# Side-chain variants of a minibinder against a Burkholderia TonB domain

The site on this TonB C-terminal domain-containing protein from Burkholderia posed a mixed chemical problem. A strand, adjoining loops and part of a helix presented backbone groups, nonpolar side chains and charges close together. A binder had to cover this surface while compensating for the water it displaced from polar groups.

Target sequence: MPAATAGERPDDTTPHAMPDAGQTRVESPVSAAPAQPRFVAHPECALVTPDYPPQSLRTGEHGTALVELETDAAGRVIAARVVTGSGYPRLDAAAREAALASRCAPYLENGVRSPMRARVPITFNLDE

Starting minibinder, 63 residues: MARRRPRRAIIQIMWPVSGGGSVLLRLRVTEDDGYLYYEYERYLIRRDGVTRLSRRRRARRAR

Structure prediction before any mutation:
Amino acid sequence: MPAATAGERPDDTTPHAMPDAGQTRVESPVSAAPAQPRFVAHPECALVTPDYPPQSLRTGEHGTALVELETDAAGRVIAARVVTGSGYPRLDAAAREAALASRCAPYLENGVRSPMRARVPITFNLDE
Amino acid sequence: MARRRPRRAIIQIMWPVSGGGSVLLRLRVTEDDGYLYYEYERYLIRRDGVTRLSRRRRARRAR
Repeated sequence: MPAATAGERPDDTTPHAMPDAGQTRVESPVSAAPAQPRFVAHPECALVTPDYPPQSLRTGEHGTALVELETDAAGRVIAARVVTGSGYPRLDAAAREAALASRCAPYLENGVRSPMRARVPITFNLDE
Repeated sequence: MARRRPRRAIIQIMWPVSGGGSVLLRLRVTEDDGYLYYEYERYLIRRDGVTRLSRRRRARRAR
């Protein structure tokens, strides 16, 4: 009776085919939304220089506005805010508008296009 | 006393770039006879040299 050695021991025989991969990467159906874009110290941007507001020229307003810009993964500037004001709202508004009008190359992190943030000091100075 | 009108206003942005050196953006605004003259300049500044990348000029009435 050579058919008596059926290998169908339900306890001892494990189908080898059911574990298809020894180390299967679970595909995450949702990637975590990026919490905040990274700061980049040397962005590749075509920054727009603001105009000096004429009223600021006339009244002697000057100072430095530190503006933070944020880009999407394609490098479009999508937000700008004044982190440290120049002391004058007119100058701050001019700096923010220039940052919004600026464009950057896509920031690459490990070859992957990523949003980013950068800070740009913009100095409005009067030459005596 | 001696009153000085602004001779020009200057907006400058300078930051380092990859590969050494810095980029300087400069806007000069000169007021003369009711007009504002704008000169936009961009320079690449390296250890031993400055390269002008662009220069543009505009004039507008001061309003």

All structures and binding changes were computed from a model of each variant's interface, not measured. Each design was made from, and compared with, the current lead, initially the starting minibinder. All mutations were in the binder.

## Design 1

The first design had lysine in place of Arg7, which had touched target Glu128, and glycine in place of Leu36, which had rested on target Pro54. It ranked about the same and was not kept. Neither new residue held a steady contact. Binder Ile13 gained contact with target Leu47, and binder Arg28 a salt bridge to target Asp127, possibly offsetting the losses.

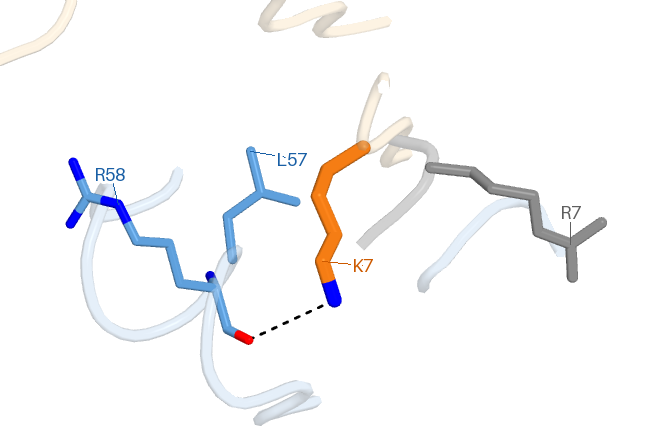
Lysine (orange) in place of Arg7 (gray), with target Leu57 and Arg58 (blue) and the old binder overlaid on the new pose. In every panel, a dashed line is a polar contact in that particular model; the text follows the consensus of the predictions, so the two can differ.

## Design 2

Isoleucine in place of Leu36 altered the third-strand side chain lying against target Pro54. The modelled interaction was essentially unchanged, and the current lead stood. Isoleucine made no lasting contact, suggesting that this packing contributed little.

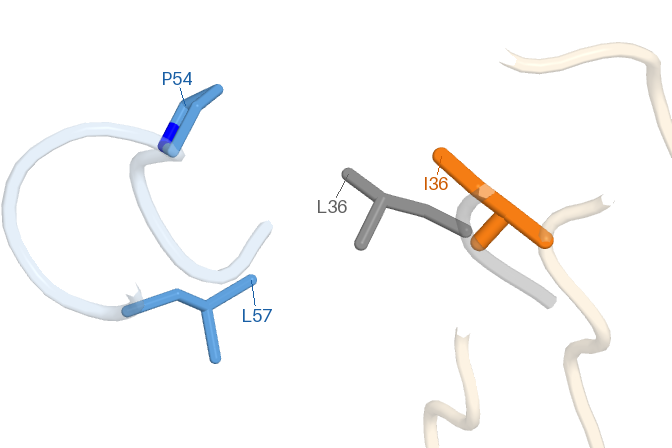
Isoleucine in place of Leu36, with target Pro54 and Leu57.

## Design 3

On the first strand, tyrosine went in place of Arg7, a neighbor of target Glu128. The design ranked far better and became the current lead. Tyrosine only grazed target Asp127, while binder Tyr40 gained contact with target Thr49. These small changes did not explain so large a gain.

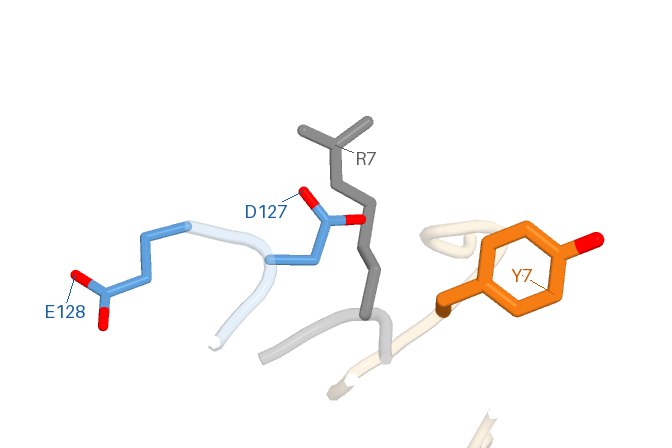
Tyrosine in place of Arg7, with target Asp127 and Glu128.

## Design 4

Histidine in place of Tyr40 changed a third-strand residue that lay against target Thr49 and hydrogen-bonded to target Asp51. The mutation was computed to be unfavorable and was dropped. Histidine scarcely reached either partner, probably because it was too short to stand in for the phenolic hydroxyl.

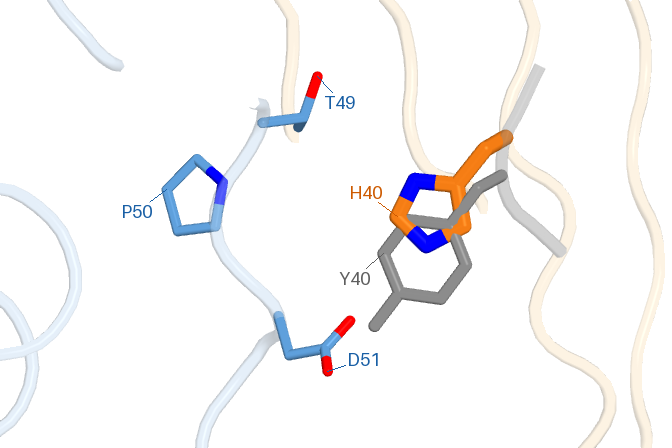
Histidine in place of Tyr40, with target Thr49, Pro50 and Asp51.

## Design 5

This design carried proline in place of Leu25, a second-strand residue packed against target Leu47. The modelled interaction became far weaker, so leucine stayed. Proline touched target Leu47, Val48 and Thr49, and new hydrogen bonds formed nearby, but binder Leu27 and Tyr40 lost their interactions with target Asp51. With its constrained ring and no amide hydrogen, proline may have distorted the sheet.

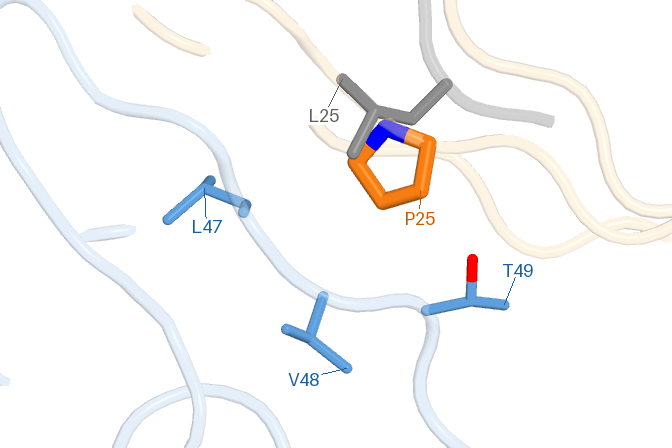
Proline in place of Leu25, with target Leu47, Val48 and Thr49.

## Design 6

Arginine in place of Tyr7, which had brushed target Asp127, was combined with methionine in place of Val23, which had no stable target partner. The pair ranked far worse and was discarded. Arginine lightly touched target Leu57, Gly60 and Leu126, and methionine remained unengaged. Among other shifts, binder Trp15 lost contact with target Val120. The result was consistent with reversing design 3, although methionine could also have contributed.

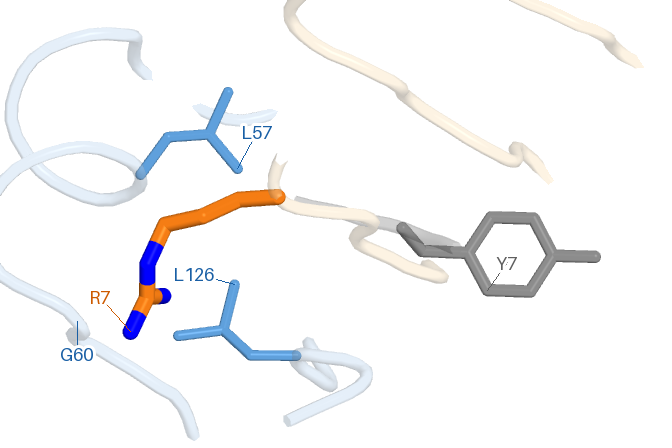
Arginine in place of Tyr7, with target Leu57, Gly60 and Leu126 and the old binder overlaid on the new pose.

## Design 7

Asparagine was put in place of Leu27, which had packed against target Asp51 and Tyr52 from the second strand. The modelled interaction grew stronger, making this the current lead. Asparagine touched target Thr49 and hydrogen-bonded to target Asp51 and the backbone of target Pro50. Its small amide probably satisfied polar groups that leucine could only cover.

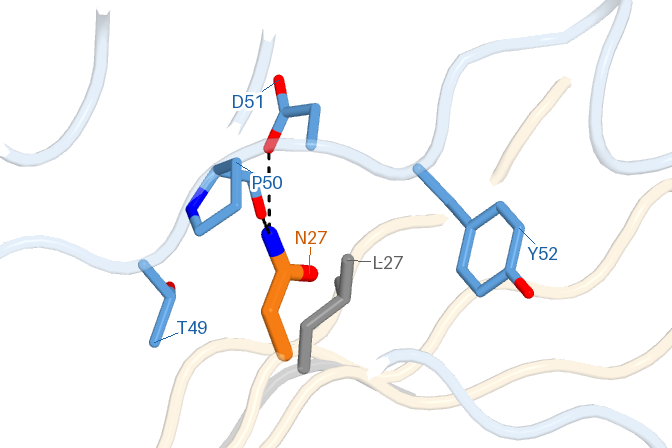
Asparagine in place of Leu27, with target Thr49, Pro50, Asp51 and Tyr52.

## Design 8

Two adjacent mutations came together: lysine in place of Arg8, whose backbone paired with target Asp127, and serine in place of Ala9, which sat against target Tyr52 and Leu126. They were computed to be highly unfavorable and were not retained. The binder could not be placed reliably, so neither new contacts nor individual effects could be assigned.

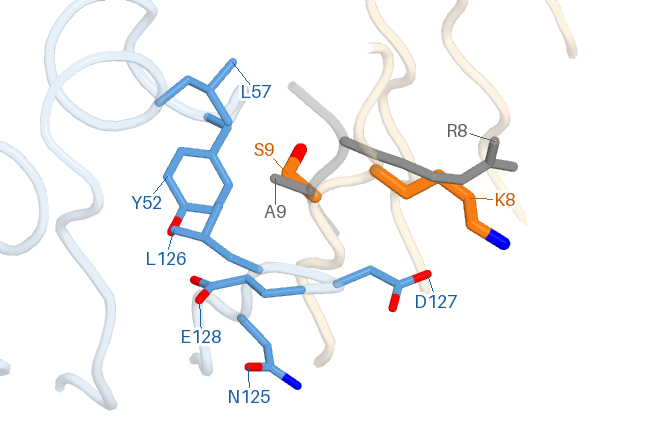
Lysine in place of Arg8 and serine in place of Ala9, with target Tyr52, Leu126 and Asp127.

## Design 9

Aspartate in place of Tyr38 removed a third-strand side chain that covered target Asp51 and hydrogen-bonded to the backbone of target Tyr52. This design ranked far worse and was set aside. The new carboxylate lay near target Asp51, which also lost its hydrogen bond from binder Asn27. Charge repulsion probably compounded the loss of the ring.

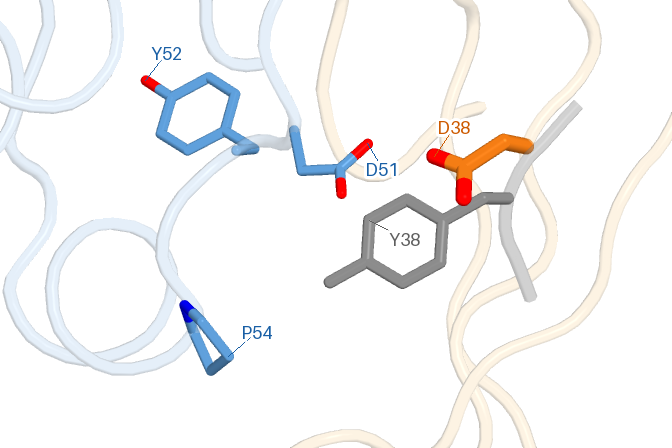
Aspartate in place of Tyr38, with target Asp51, Tyr52 and Pro54.

## Design 10

Valine in place of Gln12, a backbone partner of target Thr123, accompanied tyrosine in place of Asn27, which had hydrogen-bonded to target Pro50 and Asp51. The modelled interaction weakened sharply, and neither mutation was kept. No dependable pose emerged. Tyrosine may have been too bulky, but its effect was not isolated.

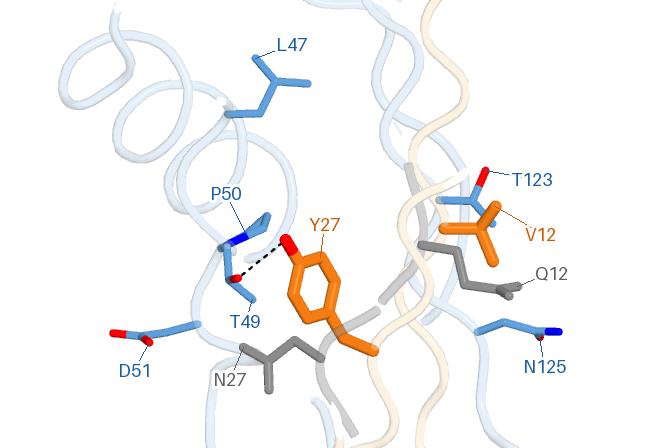
Valine in place of Gln12 and tyrosine in place of Asn27, with target Pro50, Asp51 and Thr123.

## Design 11

Glutamate went in place of Tyr7, which in the current lead rested on target helix residues Leu57 and Arg58. The ranking hardly moved, and tyrosine was retained. Glutamate found no steady partner, while binder Arg8 gained a salt bridge to target Asp127. The tyrosine contacts thus appeared dispensable or compensated.

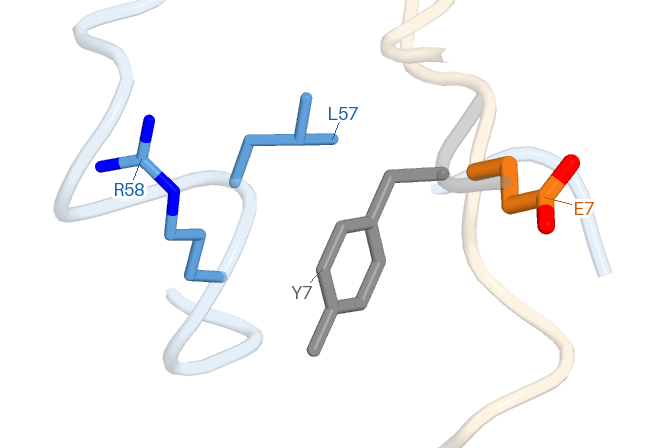
Glutamate in place of Tyr7, with target Leu57 and Arg58.

## Design 12

Methionine in place of Ile10 changed a residue that met target Asn125 through both packing and a backbone hydrogen bond. The mutation was computed to be roughly neutral and was not carried forward. Only the hydrogen bond persisted, suggesting that the backbone mattered more here than the side chain.

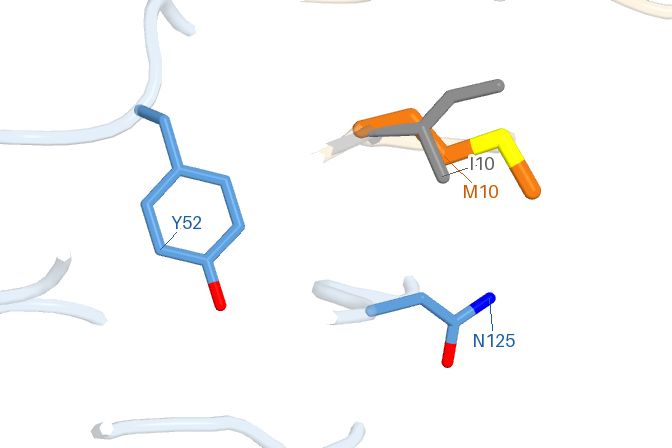
Methionine in place of Ile10, with target Tyr52 and Asn125.

## Design 13

Farther along the first strand, isoleucine stood in place of Pro16, which had leaned on target His42. The design ranked far worse, so proline remained. Isoleucine kept that contact, but binder Trp15 lost its packing with target Pro43 and Arg119, as did binder Ile13 with target Val120. Proline's rigidity may have positioned these neighbors.

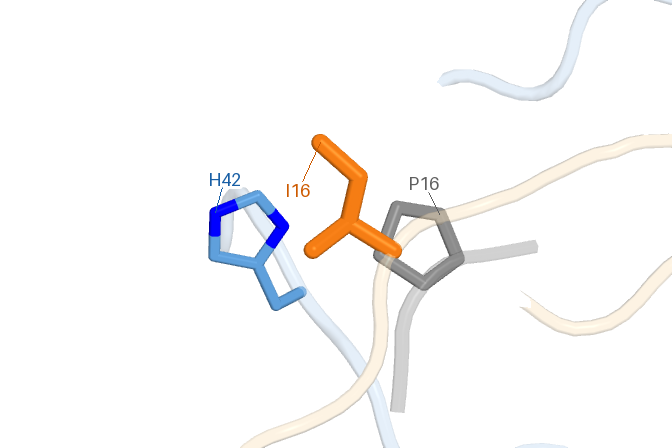
Isoleucine in place of Pro16, with target His42.

## Design 14

This design combined tyrosine in place of Arg3, a loop residue without stable target contacts, and aspartate in place of Leu25, which covered target Leu47 and Thr49. The pair was computed to be strongly unfavorable and was dropped. Tyrosine stayed unengaged, and aspartate only skimmed leucine's former partners. A charge beside target Leu47 was a plausible cause, though it was not tested alone.

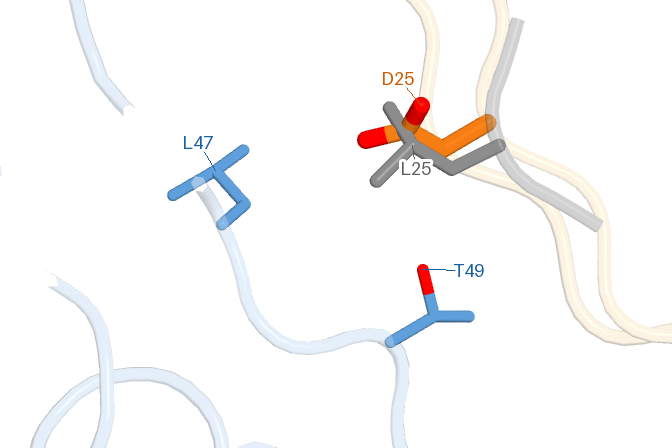
Aspartate in place of Leu25, with target Leu47 and Thr49.

## Design 15

Histidine in place of Asn27 exchanged the amide that bonded to target Pro50 and Asp51 for an imidazole ring. The modelled interaction became much weaker, and asparagine stayed. The pose was too uncertain to interpret, but the result suggested that polarity was insufficient without suitable size and geometry.

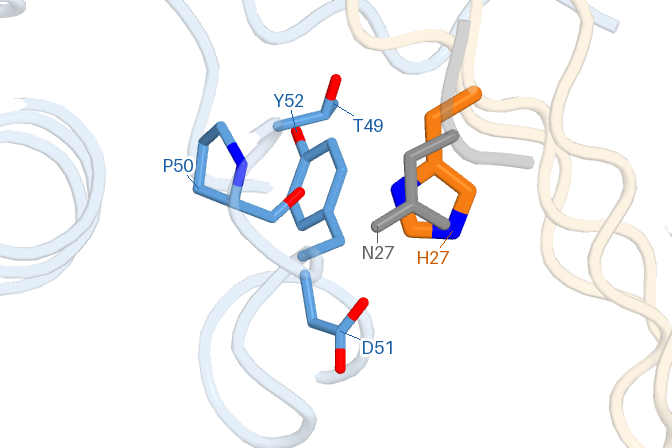
Histidine in place of Asn27, with target Thr49, Pro50, Asp51 and Tyr52.

## Design 16

Arginine in place of Gln12, opposite target Thr123, was paired with leucine in place of Asn27, the partner of target Thr49, Pro50 and Asp51. The combination ranked far worse and was discarded. Arginine preserved the backbone pairing, whereas leucine touched target Asp51 without either hydrogen bond. Losing those bonds was the likely cost, in line with design 7, although arginine may have added to it.

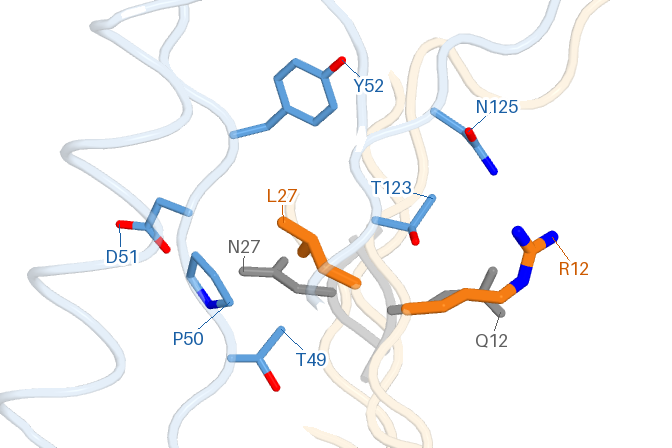
Arginine in place of Gln12 and leucine in place of Asn27, with target Pro50, Asp51 and Thr123.

## Design 17

Arginine in place of Tyr7, which lay on target Leu57 and Arg58, came with valine in place of Ile11, which contacted target Pro50, Asp51, Tyr52 and Phe124. The design ranked better and became the current lead. Arginine kept both helix contacts, valine kept all its predecessor's partners except Asp51, and binder Glu31 gained contact with target Arg58. The smaller valine may have fitted more easily, but neither mutation could be credited alone.

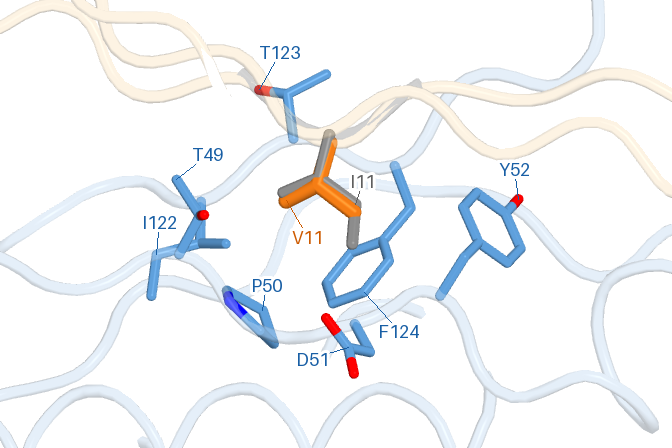
Valine in place of Ile11, with target Pro50, Asp51, Tyr52 and Phe124.

## Design 18

Tyrosine was placed in the first strand in place of Gln12, whose backbone paired with target Thr123. The modelled interaction stayed about level, and glutamine was kept. Tyrosine maintained the pairing and added packing against the same threonine, apparently to little benefit.

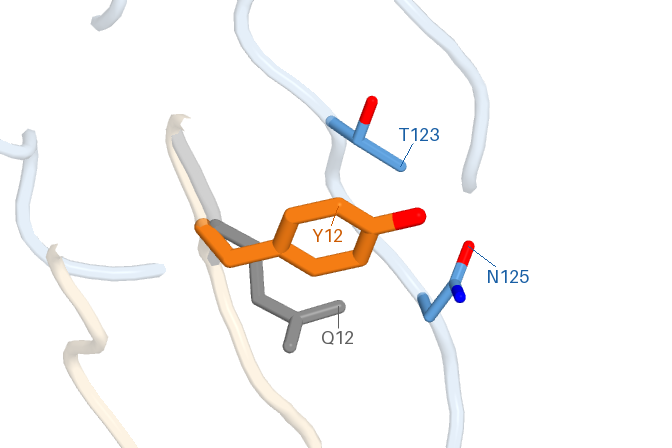
Tyrosine in place of Gln12, with target Thr123 and Asn125.

## Design 19

Lysine in place of binder Arg58 altered a fourth-strand residue salt-bridged to target Asp51. The design ranked about equally, leaving the current lead unchanged. Lysine formed the same bridge, suggesting that either positive side chain sufficed.

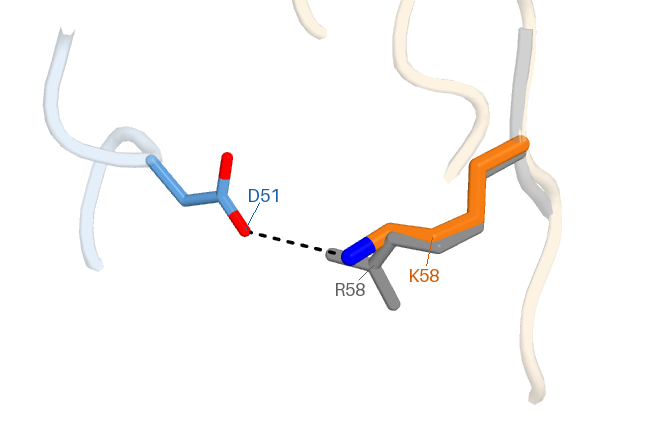
Lysine in place of binder Arg58, with target Asp51.

## The final design and what the predictions favored

Design 17 was the best overall, ranking far better than the start with a confidently predicted interface. It carried valine in place of Ile11 and asparagine in place of Leu27, position 7 having returned to arginine.

Final sequence: MARRRPRRAIVQIMWPVSGGGSVLLRNRVTEDDGYLYYEYERYLIRRDGVTRLSRRRRARRAR

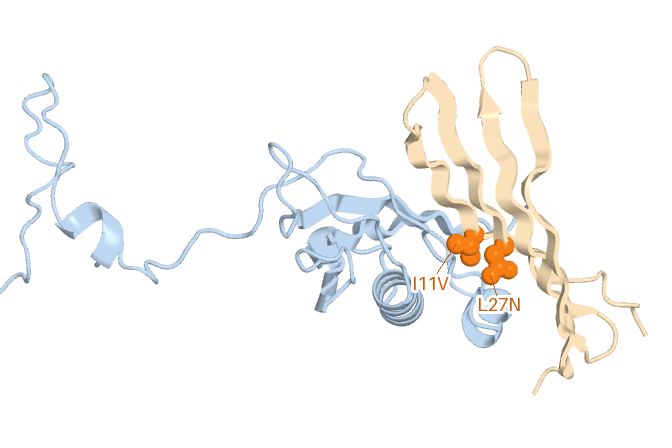
The final complex, with the target pale blue, the binder pale orange and side chains that differ from the start as orange spheres.

The predictions favored a binder strand paired through the backbones of positions 10 and 12 with target Asn125 and Thr123, with some freedom in those two side chains. Alongside, nonpolar binder residues supplied packing: Ala9 and Val11 against target Tyr52, and Ile13, Trp15 and Leu25 around target Leu47. Proline was preferred to isoleucine at binder position 16, beside target His42.

Around target Asp51, the predictions favored polar partners on the binder: a compact asparagine at 27, tyrosines at 38 and 40, and a positive charge at 58. Binder position 36 appeared tolerant, and the preference at position 7 depended on context. The changes to avoid, as computed, were a negative charge facing target Asp51, a ring or a nonpolar side chain at 27, a shorter ring at 40, and proline or probably aspartate at 25.